Mutations at a nanobody interface with a bacterial hydrolase

The target is an AB hydrolase-1 domain-containing protein from Bacteroidota: MVIKEIKEKNSELDFKHLILIGHSNGGDMTVLFAQKYPDLVDKIISLDNRRMKIPRTIHPKIYSLRSMDQPADEGVLPTIEEQQKFEMTIIKLNNTIHNDMNDNGSRKQKREINNYILSFLNN

The starting binder is a 126-residue nanobody: QVQLVESGGGLVQAGGSLRLSCAASGNLSSMIPIGWYRQTPGSQRELVATIIIVSGDPAGNTNYVDSVKGRFTISGDNAKNTVYLQMSSLKPEDTAVYYCNLRQNRPGQPGRVSYWGQGTQVTVSS

The predicted pose of the binder on its target:
């Protein structure tokens, strides 16, 4: 795994406080990574992952932005009760489709997403 | 330190409306997840509605439990550090003490600190 190789070459880097951000399939990878290696990760920020069950955990801290047009598979998203119990933050973007959650989105859409991501990084 | 003060409760007939307020003060973070809960004697506090207020998003992101969808509306006024719960079409089973809750990080520390208000009584007569 790429993180293991970097860690072996750069021993002074702190690999126990990772913040992972991913969109769509990359979001599913952040979820999968947090499931397998929860002690290495402080936060995941998943932009519209659809396949992998988002971990119901207080640590790592869980944040997700959801598109208006592509629902996640059953069981992926927490209920609002689970969100409160595990302090998870799931934000629905009412004016942004899945494929706009990248550099192709409008300036307004990108500012909205960036504002949420910055808030998650500081939270 | 964060303080929460609920207000706006009272006695109302079934089918009526009330607007609850939750005023937050103190050192608030830029992202504020706030929930309304309610409690009847002998039971645990139940979630009612949530709002997440982030700087630059005045509308907030809201969610409701099924029993209040379509009847209750949660909203925020970030300039006043206040969250509202507009309750309409009230039923006797909505009778409870209503509490607001805020959870936020302390910078540089793991976990979040939970703050509760004192509660405000809502009584719905048949």
């Amino acid at each position: 795994m790429v993180i293991k190789e970097i860690k072996e070459k750069n021993s002074e880097l702190d690999f126990k406080h990772l913040i992972l951000i991913g969109h769509s399939n990359g979001g599913d990878m952040t979820v999968l990574f947090a499931q397998k290696y929860p002690d290495l990760v402080d936060k995941i920020i998943s932009l519209d992952n659809r396949r992998m069950k988002i971990p119901r955990t207080i640590h790592p801290k869980i944040y997700s932005l959801r598109s208006m047009d592509q629902p996640a598979d059953e069981g992926v998203l927490p209920t609002i009760e689970e969100q409160q119990k595990f302090e998870m933050t799931i934000i629905k973007l009412n004016n942004t489709i899945h494929n706009d959650m990248n550099d192709n989105g409008s300036r307004k859409q990108k500012r909205e997403i960036n504002n949420y991501i910055l808030s998650f990084l500081n939270n | 330190q964060v303080q929460l003060v609920e207000s706006g409760g009272g006695l109302v007939q079934a089918g009526g409306s009330l607007r609850l307020s939750c005023a937050a003060s103190g050192n608030l973070s830029s992202m504020i997840p706030i929930g309304w809960y309610r409690q009847t004697p002998g039971s645990q506090r139940e979630l009612v509605a949530t709002i997440i207020i982030v700087s630059g998003d005045p509308a907030g992101n809201t969610n409701y439990v099924d029993s209040v969808k379509g009847r209750f509306t949660i909203s925020g006024d970030n300039a006043k550090n206040t969250v509202y719960l507009q309750m309409s079409s009230l039923k006797p089973e909505d009778t409870a003490v209503y509490y607001c809750n805020l959870r936020q990080n302390r910078p540089g520390q793991p976990g979040r600190v939970s703050y509760w208000g004192q509660g405000t009584q809502v009584t719905v007569s048949s």

The site comprises target strands carrying Lys61, Tyr63, Thr89 and Ile91, a helix carrying Ile80 and Gln84, another running from Arg111 through Phe120, and the loop residues Glu87 and Asn123. Numbering is sequential along each chain, not by an antibody scheme. All structures and outcomes here are computed, and no binding has been measured. Each variant is compared with its parent, the best design up to that point, and mutations always refer to the binder.

M31H replaces a CDR1 methionine that lies against the target's Tyr63, Thr89, Ser119, Phe120 and Asn123. The mutation is predicted to be harmful. His31 keeps only Ser119, with which it forms a backbone hydrogen bond, suggesting that a rigid, polar ring fits this partly aromatic patch poorly.

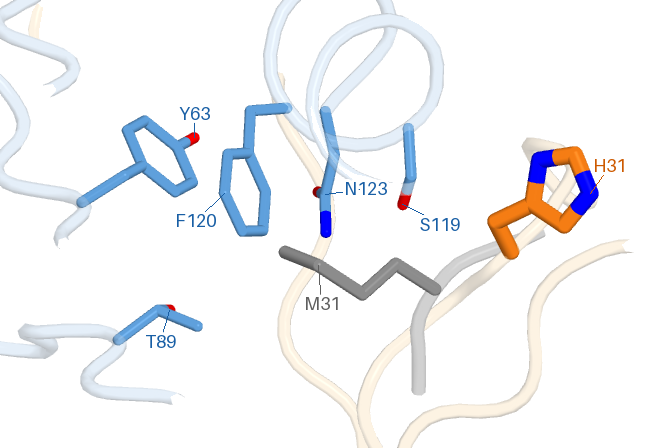
M31H beside target Tyr63, Thr89, Ser119, Phe120 and Asn123, with the old side chain gray, the new one orange and the target's residues blue. These views use one predicted model apiece and draw its polar contacts as dashes; only those that persist from model to model count as bonds in the text.

The next variant pairs T50S in CDR2 with N105D in CDR3. Thr50 rests on the target's Gln84, while Asn105 hydrogen-bonds to its Lys61 and the Asn123 backbone. Predicted affinity is lower. Ser50 hardly reaches Gln84, and Asp105 trades its predecessor's hydrogen bonds for one to Tyr63. The binder's Arg112 also loses its salt bridge to Glu87. Either mutation could be responsible.

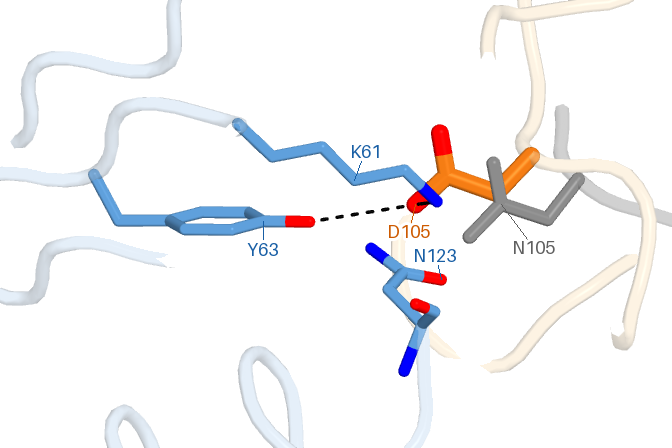
N105D with target Lys61, Tyr63 and Asn123.

R103T shortens a CDR3 arginine that leans on the target's Glu87. This variant is predicted to bind more weakly. Thr103 makes no lasting contact, and the binder's Arg112 loses its hydrogen bond to the Glu87 backbone, so the position probably needs arginine's reach.

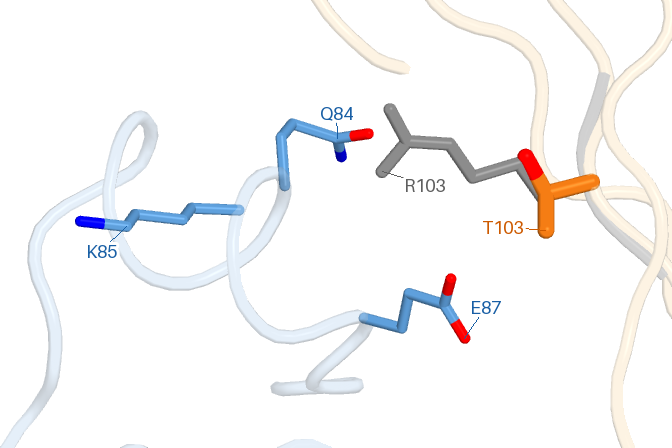
R103T with target Gln84, Lys85 and Glu87.

G56Q and D57R alter neighbors in CDR2, where Gly56 has no stable contact and Asp57 hydrogen-bonds to the target's Tyr116. The pair is predicted to be harmful. Gln56 finds no partner, and Arg57 only grazes Glu112, Asn115 and Tyr116. The lost hydrogen bond may explain this, as may the loss of glycine's flexibility.

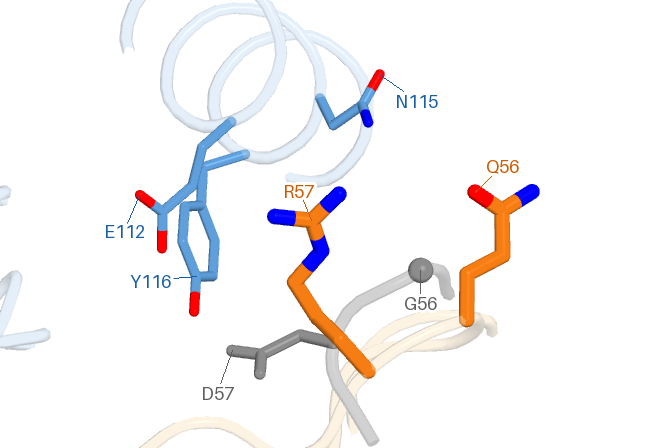
G56Q and D57R with target Glu112, Asn115 and Tyr116.

M31L returns to the methionine on the patch around the target's Phe120, together with G111S in CDR3, where glycine brushes the target's Lys61. Predicted affinity is higher, and this variant becomes the parent. Leu31 sits against Ser119, Phe120 and Asn123, whereas Ser111 only skims Ile58 and Glu87. Elsewhere, the binder's Ser29 gains a hydrogen bond to Asn123, and its Ile52 and Arg112 reach Thr89, although Arg112 gives up its salt bridge. A compact hydrophobic side chain may seat CDR1 better, but the two mutations are not separated.

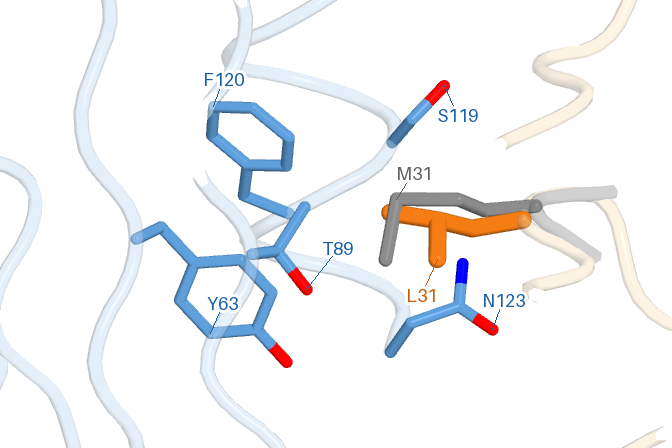
M31L with target Tyr63, Thr89, Ser119, Phe120 and Asn123.

I52Q and P110L come next. Ile52 in CDR2 covers the target's Thr89 and Ile91, and Pro110 in CDR3 makes a backbone hydrogen bond to Lys61. The variant is predicted to bind much more weakly. Leu110 preserves that bond, but Gln52 keeps only Ile91, and the binder's Leu31 leaves Ser119. A polar amide on a largely nonpolar strand surface is the likelier cause.

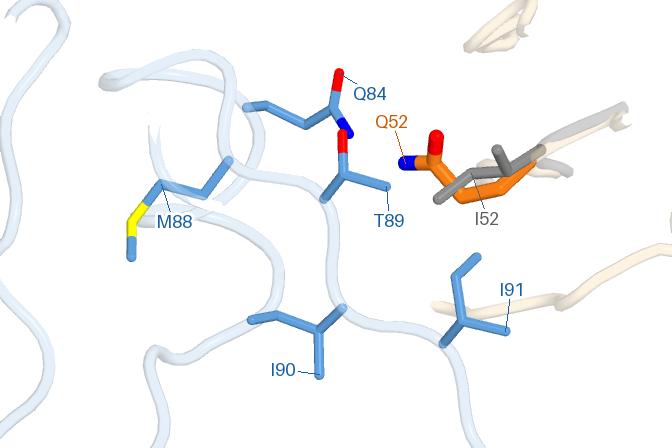
I52Q with target Gln84, Met88, Thr89, Ile90 and Ile91.

P110I changes the proline alone, again at the backbone contact with the target's Lys61. It is predicted to be harmless, with no clear gain, and the parent stays. Ile110 retains the hydrogen bond, which suggests that the main chain matters more here than the side chain.

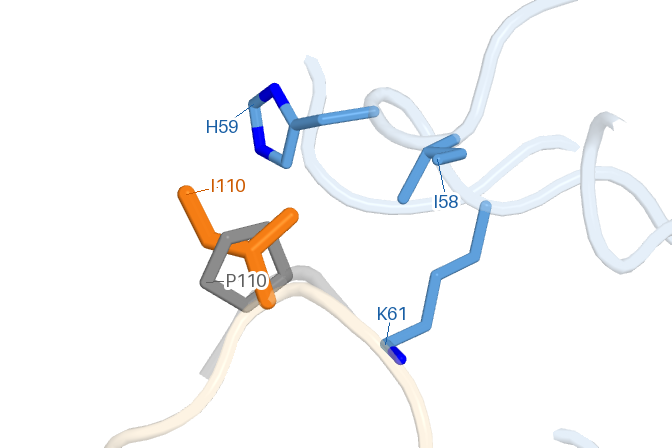
P110I with target Ile58, His59 and Lys61.

L31N puts an amide where leucine meets the target's Ser119, Phe120 and Asn123. Predicted affinity is much lower. Like histidine, Asn31 holds only Ser119, and the binder's Ser29 and Ser30 both lose their hydrogen bonds to Asn123. Hydrophobic packing at this position appears to support the neighboring part of CDR1.

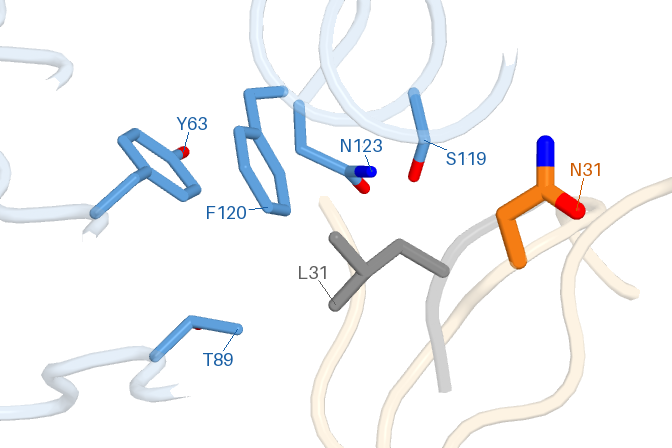
L31N with target Tyr63, Thr89, Ser119, Phe120 and Asn123.

T50S and I52T together shrink two CDR2 residues. In this parent, Thr50 touches the target's Ile80 and Gln84, and Ile52 spans Thr89 and Ile91. The combination is predicted to be harmful. Ser50 makes only glancing contact with Gln84, Thr52 misses Thr89, and the binder's framework Leu47 comes away from Ile80. Both mutations remove nonpolar surface, which plausibly loosens the fit.

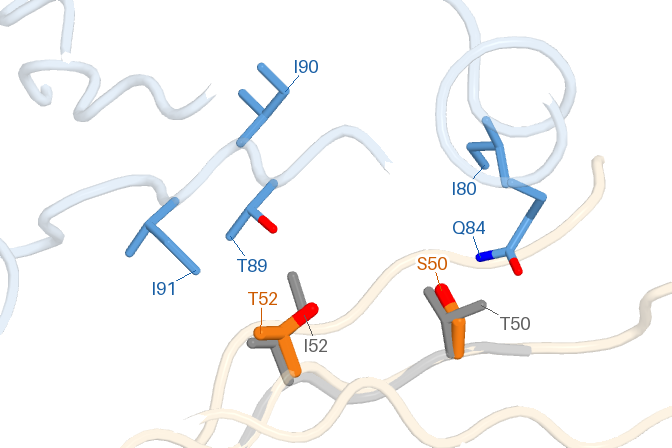
T50S and I52T with target Ile80, Gln84, Thr89, Ile90 and Ile91.

L31R places a long, charged side chain at leucine's site on the target's Ser119, Phe120 and Asn123. The variant is predicted to bind more weakly. Arg31 does little more than brush Asn123, and the binder's Ser29, Thr50 and Ile52 also lose contacts. As with histidine and asparagine, a polar group seems a poor partner for Phe120.

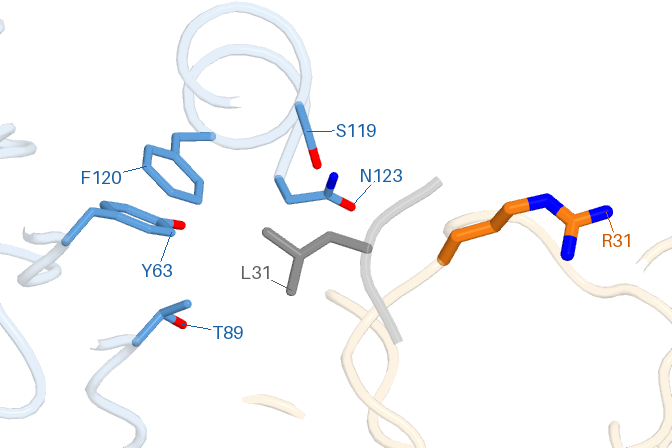
L31R with target Tyr63, Thr89, Ser119, Phe120 and Asn123.

I52N is combined with R103N. Ile52 lies across the target's Thr89 and Ile91, and Arg103 now hydrogen-bonds to the Gln84 backbone. Predicted affinity is far lower. Asn52 retains only Ile91, and Asn103 scarcely reaches Gln84. Their shares are unknown, but the result agrees with earlier losses from a polar residue at 52 and a shorter one at 103.

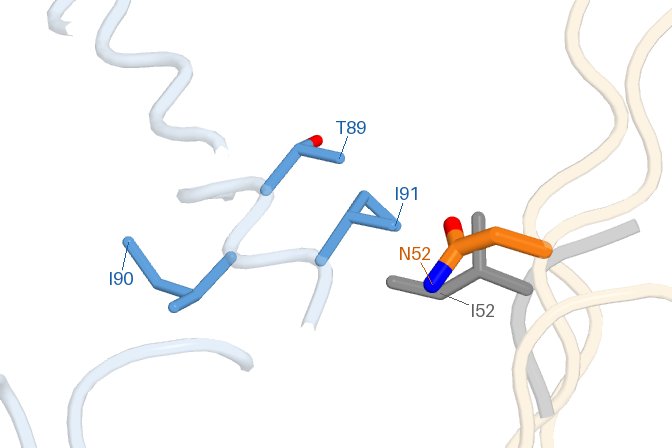
I52N with target Thr89, Ile90 and Ile91.

D57E adds one methylene to the aspartate that hydrogen-bonds to the target's Tyr116. The mutation is predicted to be helpful and is carried forward. Glu57 forms a salt bridge with Arg111, hydrogen-bonds to Asn115 and rests against Tyr116, while the binder's Ser55 gains a backbone hydrogen bond to Asn115. The extra length apparently brings the carboxylate within reach of partners that outweigh repulsion from the target's nearby Glu112.

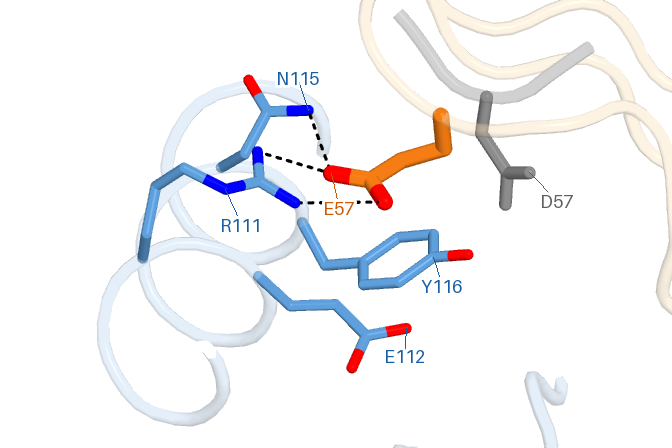
D57E with target Arg111, Glu112, Asn115 and Tyr116.

T50I swaps the threonine against the target's Ile80 and Gln84 for a larger branched residue. Predicted affinity is essentially unchanged, and the parent is kept. Ile50 touches the same residues, so the threonine hydroxyl seems dispensable and the added bulk offers little.

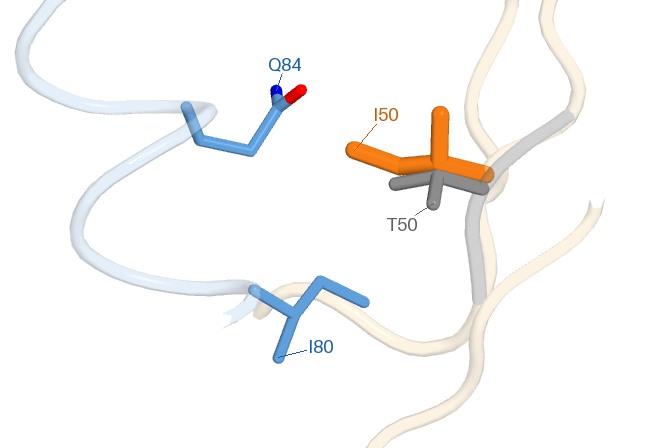
T50I with target Ile80 and Gln84.

S30Y in CDR1 accompanies N105L. Ser30 hydrogen-bonds to the target's Asn123, and Asn105 to Lys61 and the Asn123 backbone. The pair is predicted to be harmless, but does not displace the parent. Tyr30 lies along Asn115, Leu118, Ser119 and Asn122, hydrogen-bonding to Asn115. Leu105 touches Lys61 and Asn123 and makes a backbone hydrogen bond to the latter, while the binder's Ser29 loses its own bond there. Gains and losses may cancel.

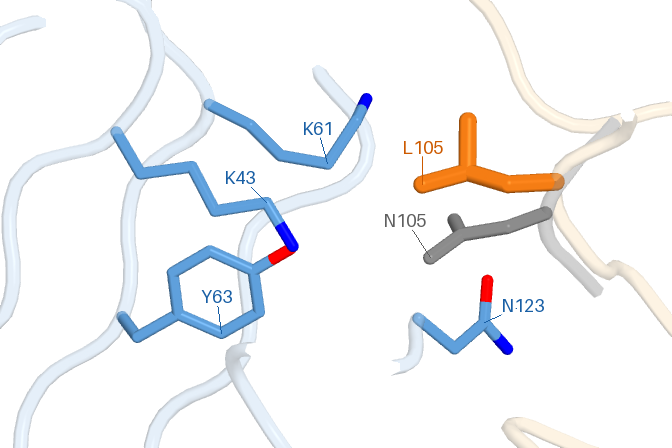
N105L with target Lys43, Lys61, Tyr63 and Asn123.

E57L and N105Y replace the glutamate that engages the target's Arg111, Asn115 and Tyr116, and the asparagine bonded to Lys61 and Asn123. This variant is predicted to bind more weakly. Leu57 lies against Glu112, Asn115 and Tyr116, and Tyr105 against Lys61 and Asn123, but neither keeps the polar interactions. The lost salt bridge is a plausible cause, though tyrosine's bulk may contribute.

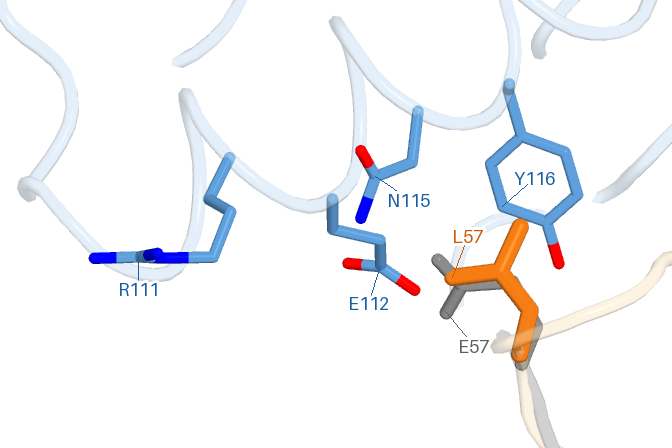
E57L with target Arg111, Glu112, Asn115 and Tyr116.

N105A reduces the same asparagine, with its hydrogen bonds to the target's Lys61 and Asn123, to a methyl group. Predicted affinity is higher, and the mutation is kept. Ala105 simply rests on Asn123. The contacts do not explain the gain, although it suggests that those hydrogen bonds are worth little.

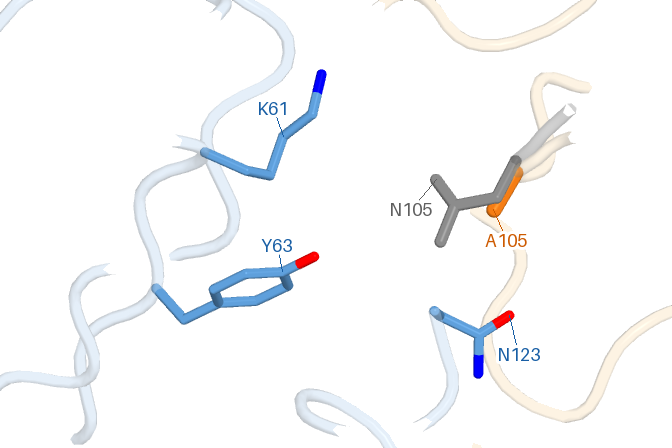
N105A with target Lys61, Tyr63 and Asn123.

The best design overall carries M31L, D57E, N105A and G111S, and is predicted, with a confidently modelled interface, to bind far more tightly than the starting nanobody: QVQLVESGGGLVQAGGSLRLSCAASGNLSSLIPIGWYRQTPGSQRELVATIIIVSGEPAGNTNYVDSVKGRFTISGDNAKNTVYLQMSSLKPEDTAVYYCNLRQARPGQPSRVSYWGQGTQVTVSS

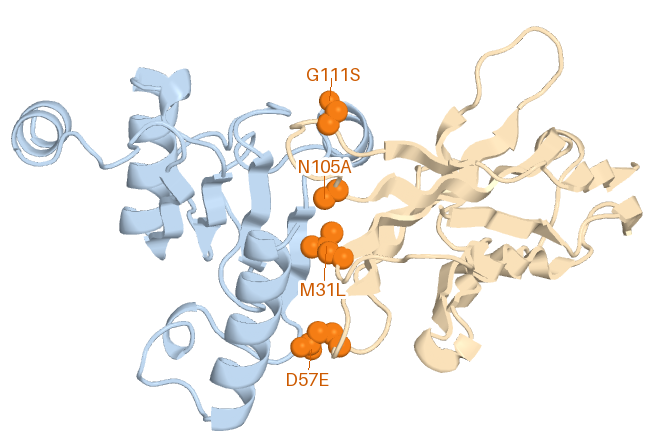
The final complex, with the target pale blue, the binder pale orange and side chains that differ from the start as orange spheres.

For this target, the predictions favor hydrophobic side chains at two binder positions: leucine at 31, against Ser119, Phe120 and Asn123, and isoleucine at 52, across Thr89 and Ile91. Polar replacements fare worse at both, although those at 52 appear only alongside other mutations. The binder's Ser29 and Ser30 hydrogen-bond to Asn123, and threonine or isoleucine at 50 joins framework Leu47 on Ile80 and Gln84.

Among the charged positions, the predictions favor glutamate at 57, long enough to reach the target's Arg111 and Asn115, and arginine at 103, reaching the Gln84 backbone. The binder's Arg112, never mutated, contacts Glu87 and Thr89. Alanine is preferred at 105, and position 110 accepts proline or isoleucine. The changes to avoid are polar or charged groups at 31, polar groups at 52, shorter residues at 103 and, on the evidence of paired mutations only, serine at 50 or loss of the carboxylate at 57.